Client: The target is a lipocalin-like domain-containing protein from Flavobacteriaceae: MKMFKTILLLLCISIMPSCSSDDSNNNQGDNNSFFTKIDGEDFDADFASGFVTTFNTTITISGSDGNGKEVTLIFPITATAGSTYTIQSLDFVASYNADENDVSMANSEGSITITSHDTDDKRVSGTFNFVTEPVMVGSSNGYTFTEGSFDVKYTEL

The starting design is a 64-residue minibinder: QKIDMITLGDILYYVNKNPEEFPGINLKKFSMKEIYEKFFKIAGDEKMITLEQLEEFLEALASQ

A model of the two together, with the target as the first chain:
């Protein structure tokens, strides 16, 4: 069956270019910011970055402390000011790496609201909240994300 | 040629927006947690899967 022909073609285009870490690098704009409370503790990312894949369908925003903790948000590139996406809609993916062996994903409740999206300057800002649940074998940790916000410039890959 | 969780998220969004290209796949039958649990079971410690593993993964979703 040929159900994967489109995916295979697009994967050949999108996956091959990136062999380095795609996190905080060449799209660190001057005023990039990413903040949330994680289980009530402040997480003010030292590195915040964004990119759009070759599919050109979603924006990925990441905030990292440089010590293995990383929060990742994925939402539609078509988002505009006031757009709100819920976790259950499949339009918003949120994940958290507390370390290499502790990955969790938002599953039931949570949302992101886009406050601005400048497609010319490739800059997007928004707020979020969600609760993650463990998704790796041997992991049992979930985390609660409150007071989330970001303002990040993204690069088209 | 490896697919990580970010790339999978992008693929799943694309599939959900283009149902005519992927007949038989109904992602709304699954929660995002269920999908990623299956992904991480295949990926193991590398947290990435091959293109061949991705094909098998999507076929399994389609058969549900």
């Amino acid at each position: 069956m040929k159900m994967f022909k489109t995916i295979l073609l697009l994967l050949c285009i999108s996956i091959m270019p990136s062999c380095s870490s795609d996190d905080s690098n060449n799209n660190q704009g001057d005023n990039n910011s990413f903040f949330t409370k994680i289980d009530g503790e402040d997480f003010d990312a030292d590195f915040a970055s964004g990119f759009v894949t070759t599919f050109n369908t979603t924006i990925t925003i990441s905030g990292s402390d440089g010590n293995g903790k990383e929060v990742t948000l994925i939402f539609p590139i078509t988002a505009t000011a006031g757009s709100t996406y819920t976790i259950q809609s499949l339009d918003f993916v949120a994940s958290y790496n507390a370390d290499e062996n502790d990955v969790s994903m938002a599953n039931s409740e949570g949302s992101i609201t886009i406050t601005s999206h400048d497609t010319d300057d490739k800059r997007v800002s928004g707020t979020f909240n969600f609760v993650t649940e463990p998704v790796m074998v041997g992991s049992s940790n979930g985390y609660t994300f409150t007071e989330g916000s970001f303002d990040v410039k993204y690069t088209e890959l | 040629q490896k697919i990580d969780m970010i790339t999978l998220g992008d693929i799943l969004y694309y599939v959900n927006k283009n149902p005519e290209e992927f007949p038989g796949i109904n992602l709304k039958k699954f929660s995002m947690k269920e999908i990623y649990e299956k992904f991480f079971k295949i990926a193991g410690d590398e947290k990435m899967i091959t293109l061949e593993q991705l094909e098998e993964f999507l076929e399994a979703l389609a058969s549900q």

Where does it sit?

Consultant: Binder helix 1 lies against the target's Thr53, Phe55, Thr57 and Thr58. Helix 2 meets target Met105, Asn107 and Val135, and helix 3 rests on the target's helical Phe4, Ile7 and Leu11. Every structure and outcome here is computed, not measured. Each step is compared with the baseline, the best design so far.

Client: Take M5F+L58I. Binder Met5 in helix 1 touches target Ser95 and Met105, and Leu58 in helix 3 touches Phe4 and Ile7. How does the variant rank?

Consultant: Level with the baseline in predicted binding, so neither substitution stays. The pose shifts, Phe5 adds target Thr72, and Ile58 has no steady contact. Gain and loss may cancel.

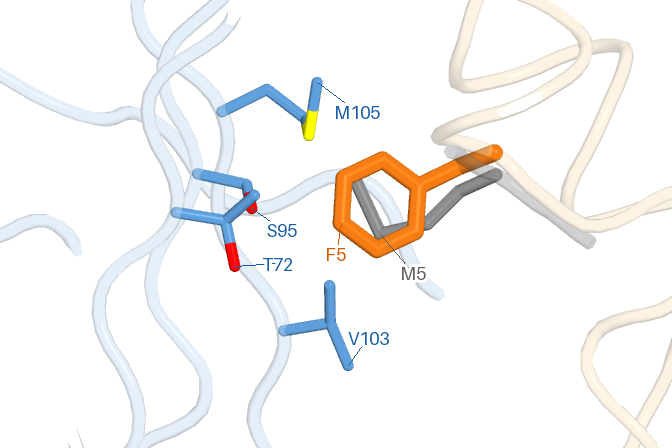
M5F beside target Thr72, Ser95 and Met105, with the old side chain gray, the new one orange and target residues blue. In every panel, a dashed line is a polar contact in that particular model; some don't hold up in repeat predictions, and the text doesn't count them.

Client: Tyr13 in helix 1 lies against target Thr57, Thr58, Pro76 and Asp91. How would Y13P change the interaction?

Consultant: It is predicted to weaken it. Pro13 only grazes target Thr58 and Leu90, and the binder shifts. Proline removes a broad ring and probably disturbs the helix too.

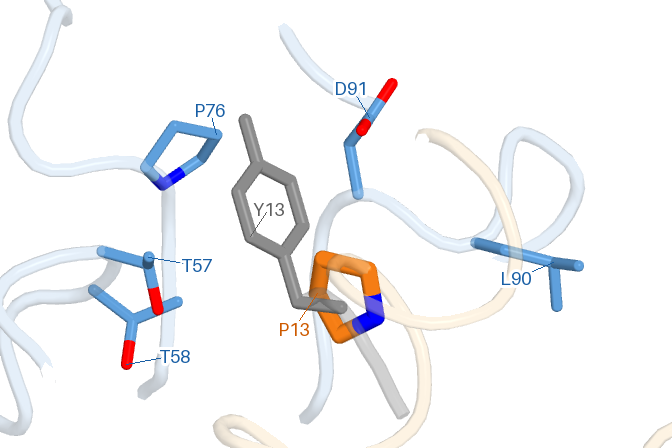
Y13P with target Thr57, Thr58, Pro76 and Asp91.

Client: Its neighbor Tyr14 contacts target Leu10 and Phe55. Does Y14Q hurt or help?

Consultant: Neither, by prediction. Gln14 keeps target Phe55 and hydrogen-bonds to Thr57, perhaps making up for losing Leu10. The baseline stands.

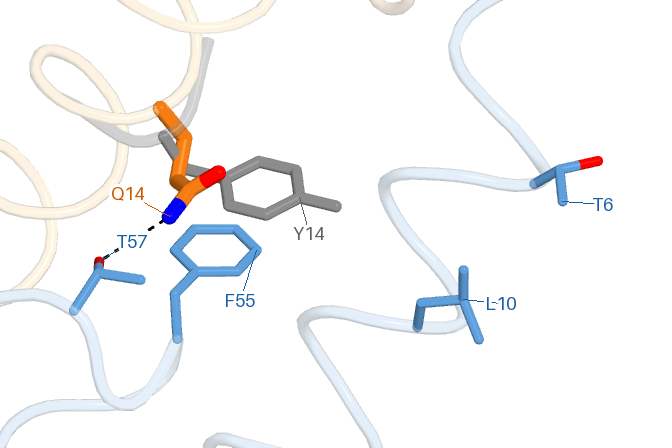
Y14Q with target Leu10, Phe55 and Thr57.

Client: Leu54 in helix 3 rests on target Leu11. Is the L54T variant a weaker or stronger partner?

Consultant: Weaker, the predictions suggest. Thr54 makes no lasting contact, and binder Leu51 also loses target Leu11. Threonine is probably too short and polar for this greasy surface.

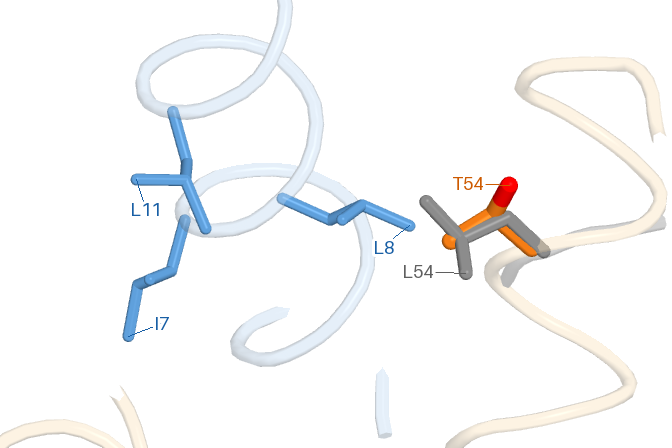
L54T with target Ile7, Leu8 and Leu11.

Client: Lys33 in helix 2 forms a salt bridge with target Glu133 and meets Asn107 through packing and a backbone hydrogen bond. Where does K33S rank?

Consultant: About even with the baseline, as modelled, so Lys33 stays. In a shifted pose, Ser33 keeps only the backbone bond, suggesting the salt bridge is dispensable.

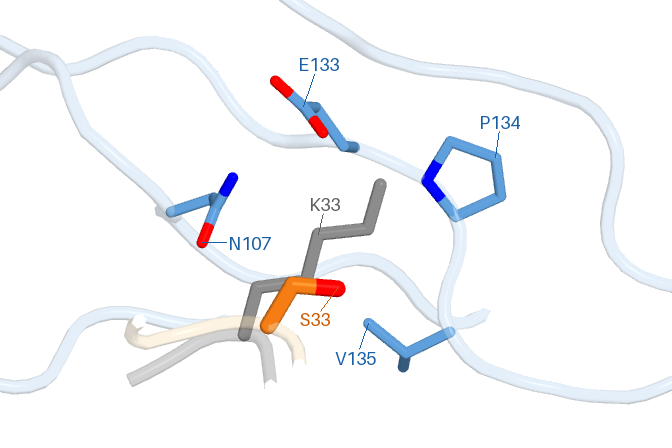
K33S with target Asn107 and Glu133.

Client: Back to Tyr13, on target Thr57, Thr58, Pro76 and Asp91. What would Y13F do to the interaction?

Consultant: Likely nothing, according to the predictions. Phe13 keeps all those contacts except Thr57, so the ring seems to matter more than the hydroxyl. Tyrosine stays.

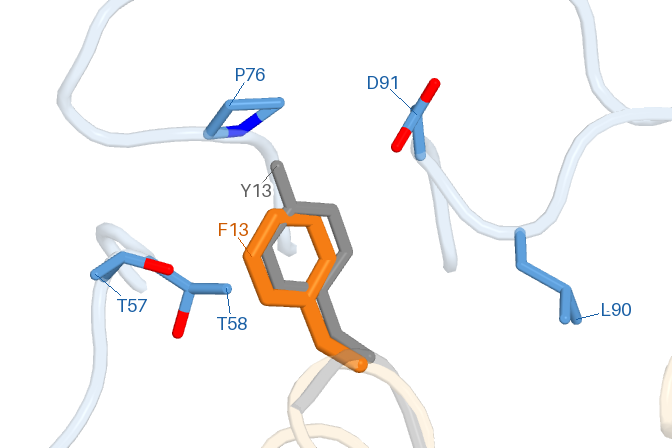
Y13F with target Thr57, Thr58, Pro76 and Asp91.

Client: Thr7 in helix 1 just brushes target Leu11 and Ile15. Does T7Y help or hurt?

Consultant: It hurts predicted binding. Tyr7 packs against target Ile15 and Thr53, but binder Ile6 loses target Thr72 and binder Ile11 loses Phe55. The bulky ring may unseat its neighbors.

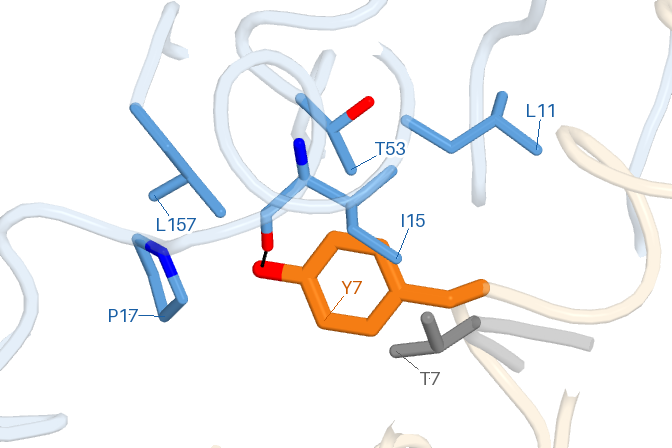
T7Y with target Leu11, Ile15 and Thr53.

Client: Glu37 in helix 2 leans on target Val135. Does E37Q make a weaker or stronger partner?

Consultant: Stronger, by prediction, and it becomes the baseline. Gln37 hardly reaches Val135, but the pose shifts: binder Ile6 gains target Phe55, and binder Asp10 bonds to the backbone of target Thr58. Removing a negative charge near a hydrophobic residue and the target's Glu133 may help.

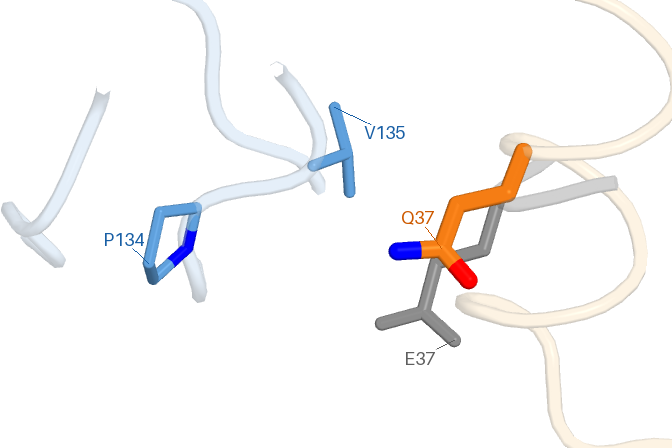
E37Q with target Pro134 and Val135.

Client: Binder Lys33 now packs against target Asn107, with hydrogen bonds involving its own backbone and that of target Pro134. How does K33N rank?

Consultant: Below the baseline in predicted binding. Asn33 keeps both bonds and loses the packing. Serine lost that packing harmlessly on the earlier baseline, so the contacts don't explain this drop.

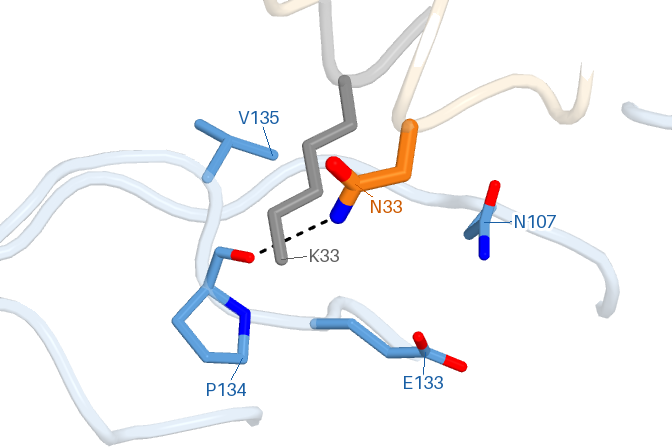
K33N with target Asn107, Glu133 and Pro134.

Client: Asp10 in helix 1 hydrogen-bonds to target Thr53, Thr57 and Thr58. How would D10E change things?

Consultant: It would greatly weaken the predicted interaction. The pose shifts, and Glu10 loses those bonds, only skimming target Phe51, Thr53, Thr58 and Thr60. In this design, the longer side chain apparently finds no good fit.

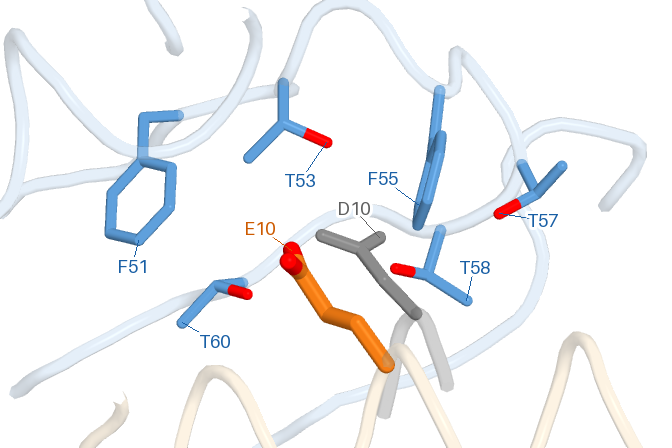
D10E with target Thr53, Thr57, Thr58 and Thr60.

Client: Consider D10E+Y36F. Asp10 has those same bonds, and Tyr36 in helix 2 touches target Met105 and Val135. Does the pair hurt or help?

Consultant: Neither, as computed, so the baseline holds. The pose shifts, Glu10 again touches only lightly, and Phe36 keeps tyrosine's contacts. Compared with D10E alone, Y36F seems to offset the loss, though its contacts don't show how.

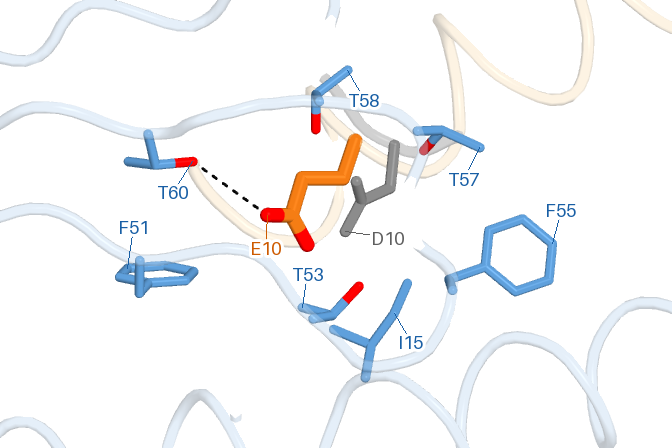
D10E from this pair, with target Thr53, Thr57, Thr58 and Thr60.

Client: In helix 1, Met5 now grazes target Thr53 and Phe55, while Ile6 rests on Phe55. Is M5H+I6V a weaker or stronger partner?

Consultant: Stronger, it appears from the predictions, and both substitutions enter the baseline. His5 only brushes target Thr53, Val6 keeps Phe55, and binder Ile3 and Asp10 gain Phe55. The helix may settle better there, but neither substitution can be credited alone.

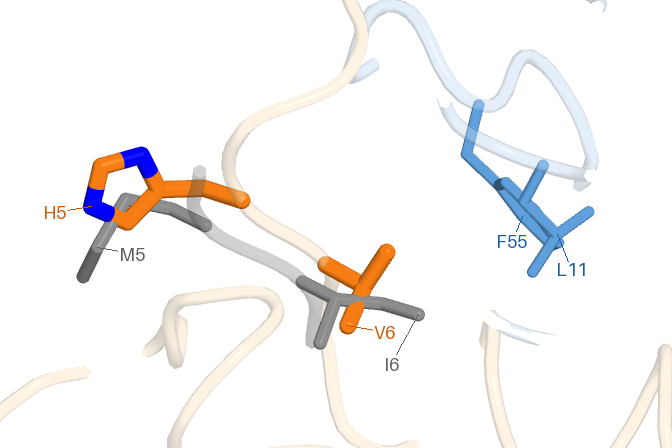
M5H+I6V with target Leu11 and Phe55.

Client: Glu55 in helix 3 lies against target Lys5 and Leu8. Where does E55S rank?

Consultant: Level with the baseline in the predictions, so it is dropped. Serine only skims target Phe4, Lys5 and Leu8, suggesting that glutamate's contacts add little.

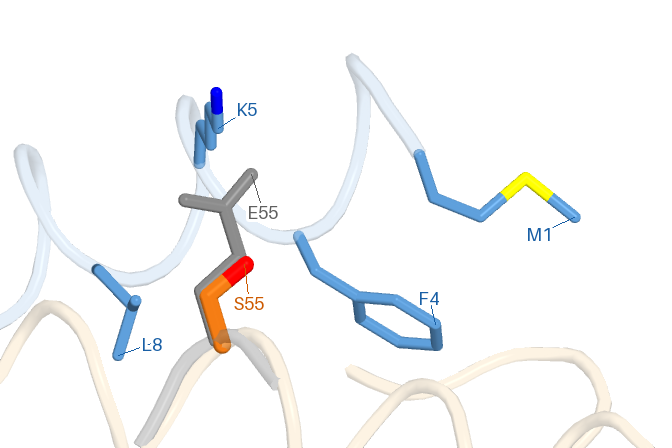
E55S with target Phe4, Lys5 and Leu8.

Client: Nearby, binder Leu58 touches target Phe4. How would L58N change the interaction?

Consultant: It is expected to weaken it. Asn58 holds no steady contact. Isoleucine also lost contact here without a net cost, albeit alongside M5F, so hydrophobic character may matter, perhaps for the binder's own packing.

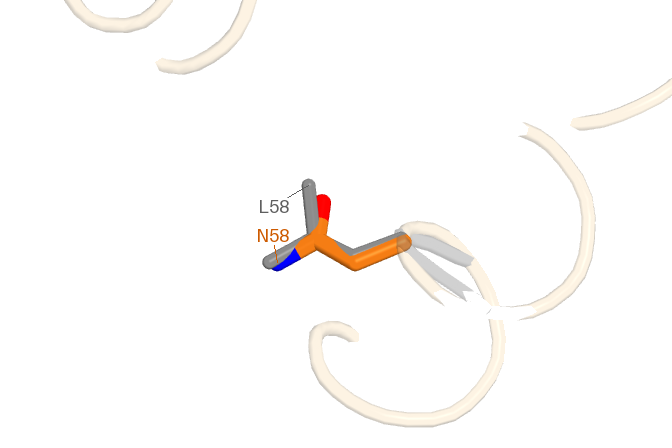
L58N, with the old binder laid onto the new pose and no target residue close enough to draw.

Client: Gly9 in helix 1 scarcely meets target Thr58, Ile74 and Val93. Does G9A hurt or help?

Consultant: Neither, in the models, and glycine stays. Ala9 packs against target Val93, but the pose shifts and binder Ile3 and Val6 lose target Phe55, probably an even trade.

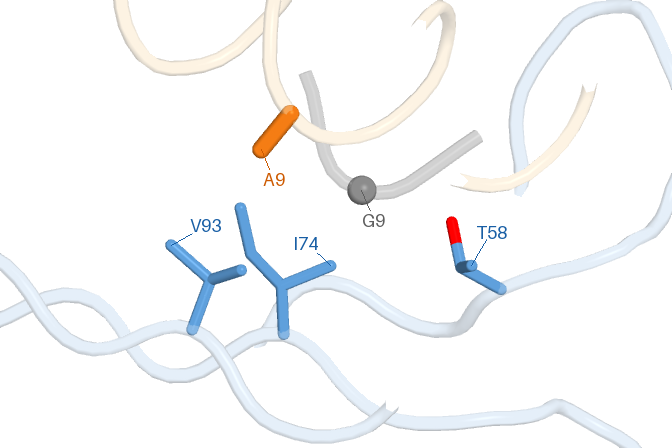
G9A with target Thr58, Ile74 and Val93.

Client: Binder Asp10 still bonds to target Thr53, Thr57 and Thr58, and now touches Phe55. On this baseline, is D10E a weaker or stronger partner?

Consultant: Stronger, by prediction, and it is kept. Glu10 packs against and hydrogen-bonds to target Thr53. As the pose shifts, binder His5 gains target Val103, Val6 gains Thr72 and Tyr13 gains Asp91. The same substitution fared far worse before M5H+I6V, so that pair probably allows a pose that accommodates glutamate.

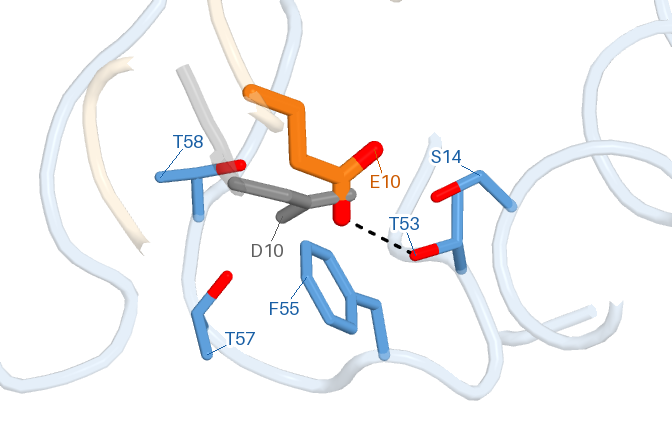
D10E with target Thr53, Phe55, Thr57 and Thr58.

Client: Which design is best overall?

Consultant: The one carrying M5H+I6V+D10E+E37Q. Its predicted binding ranks far above the start, with a confidently modelled interface. Its sequence is: QKIDHVTLGEILYYVNKNPEEFPGINLKKFSMKEIYQKFFKIAGDEKMITLEQLEEFLEALASQ

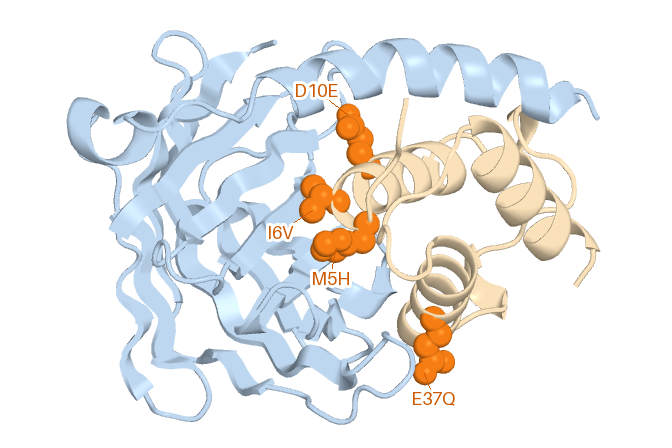
The whole final complex, with the target pale blue, the binder pale orange and side chains that differ from the start as orange spheres.

Client: What does this target want from a binder?

Consultant: The predictions favor an aromatic ring at binder position 13, over target Thr58 and Pro76, and hydrophobic side chains at 54 and 58, facing the target's helix around Ile7. At position 10 they favor an acid that hydrogen-bonds to target Thr53: aspartate alongside Met5 and Ile6, glutamate alongside His5 and Val6.

In helix 2, they favor neutral glutamine over glutamate at 37. Binder Tyr36 and Phe40 cover target Met105, Val103 and Val135, though Phe40 is untested. Positions 9, 14 and 55 appear more tolerant.

They argue against proline at 13, tyrosine at 7, asparagine at 33 and small polar residues at 54 or 58. Because the modelled pose moves readily, a substitution is worth judging again whenever its neighbors change.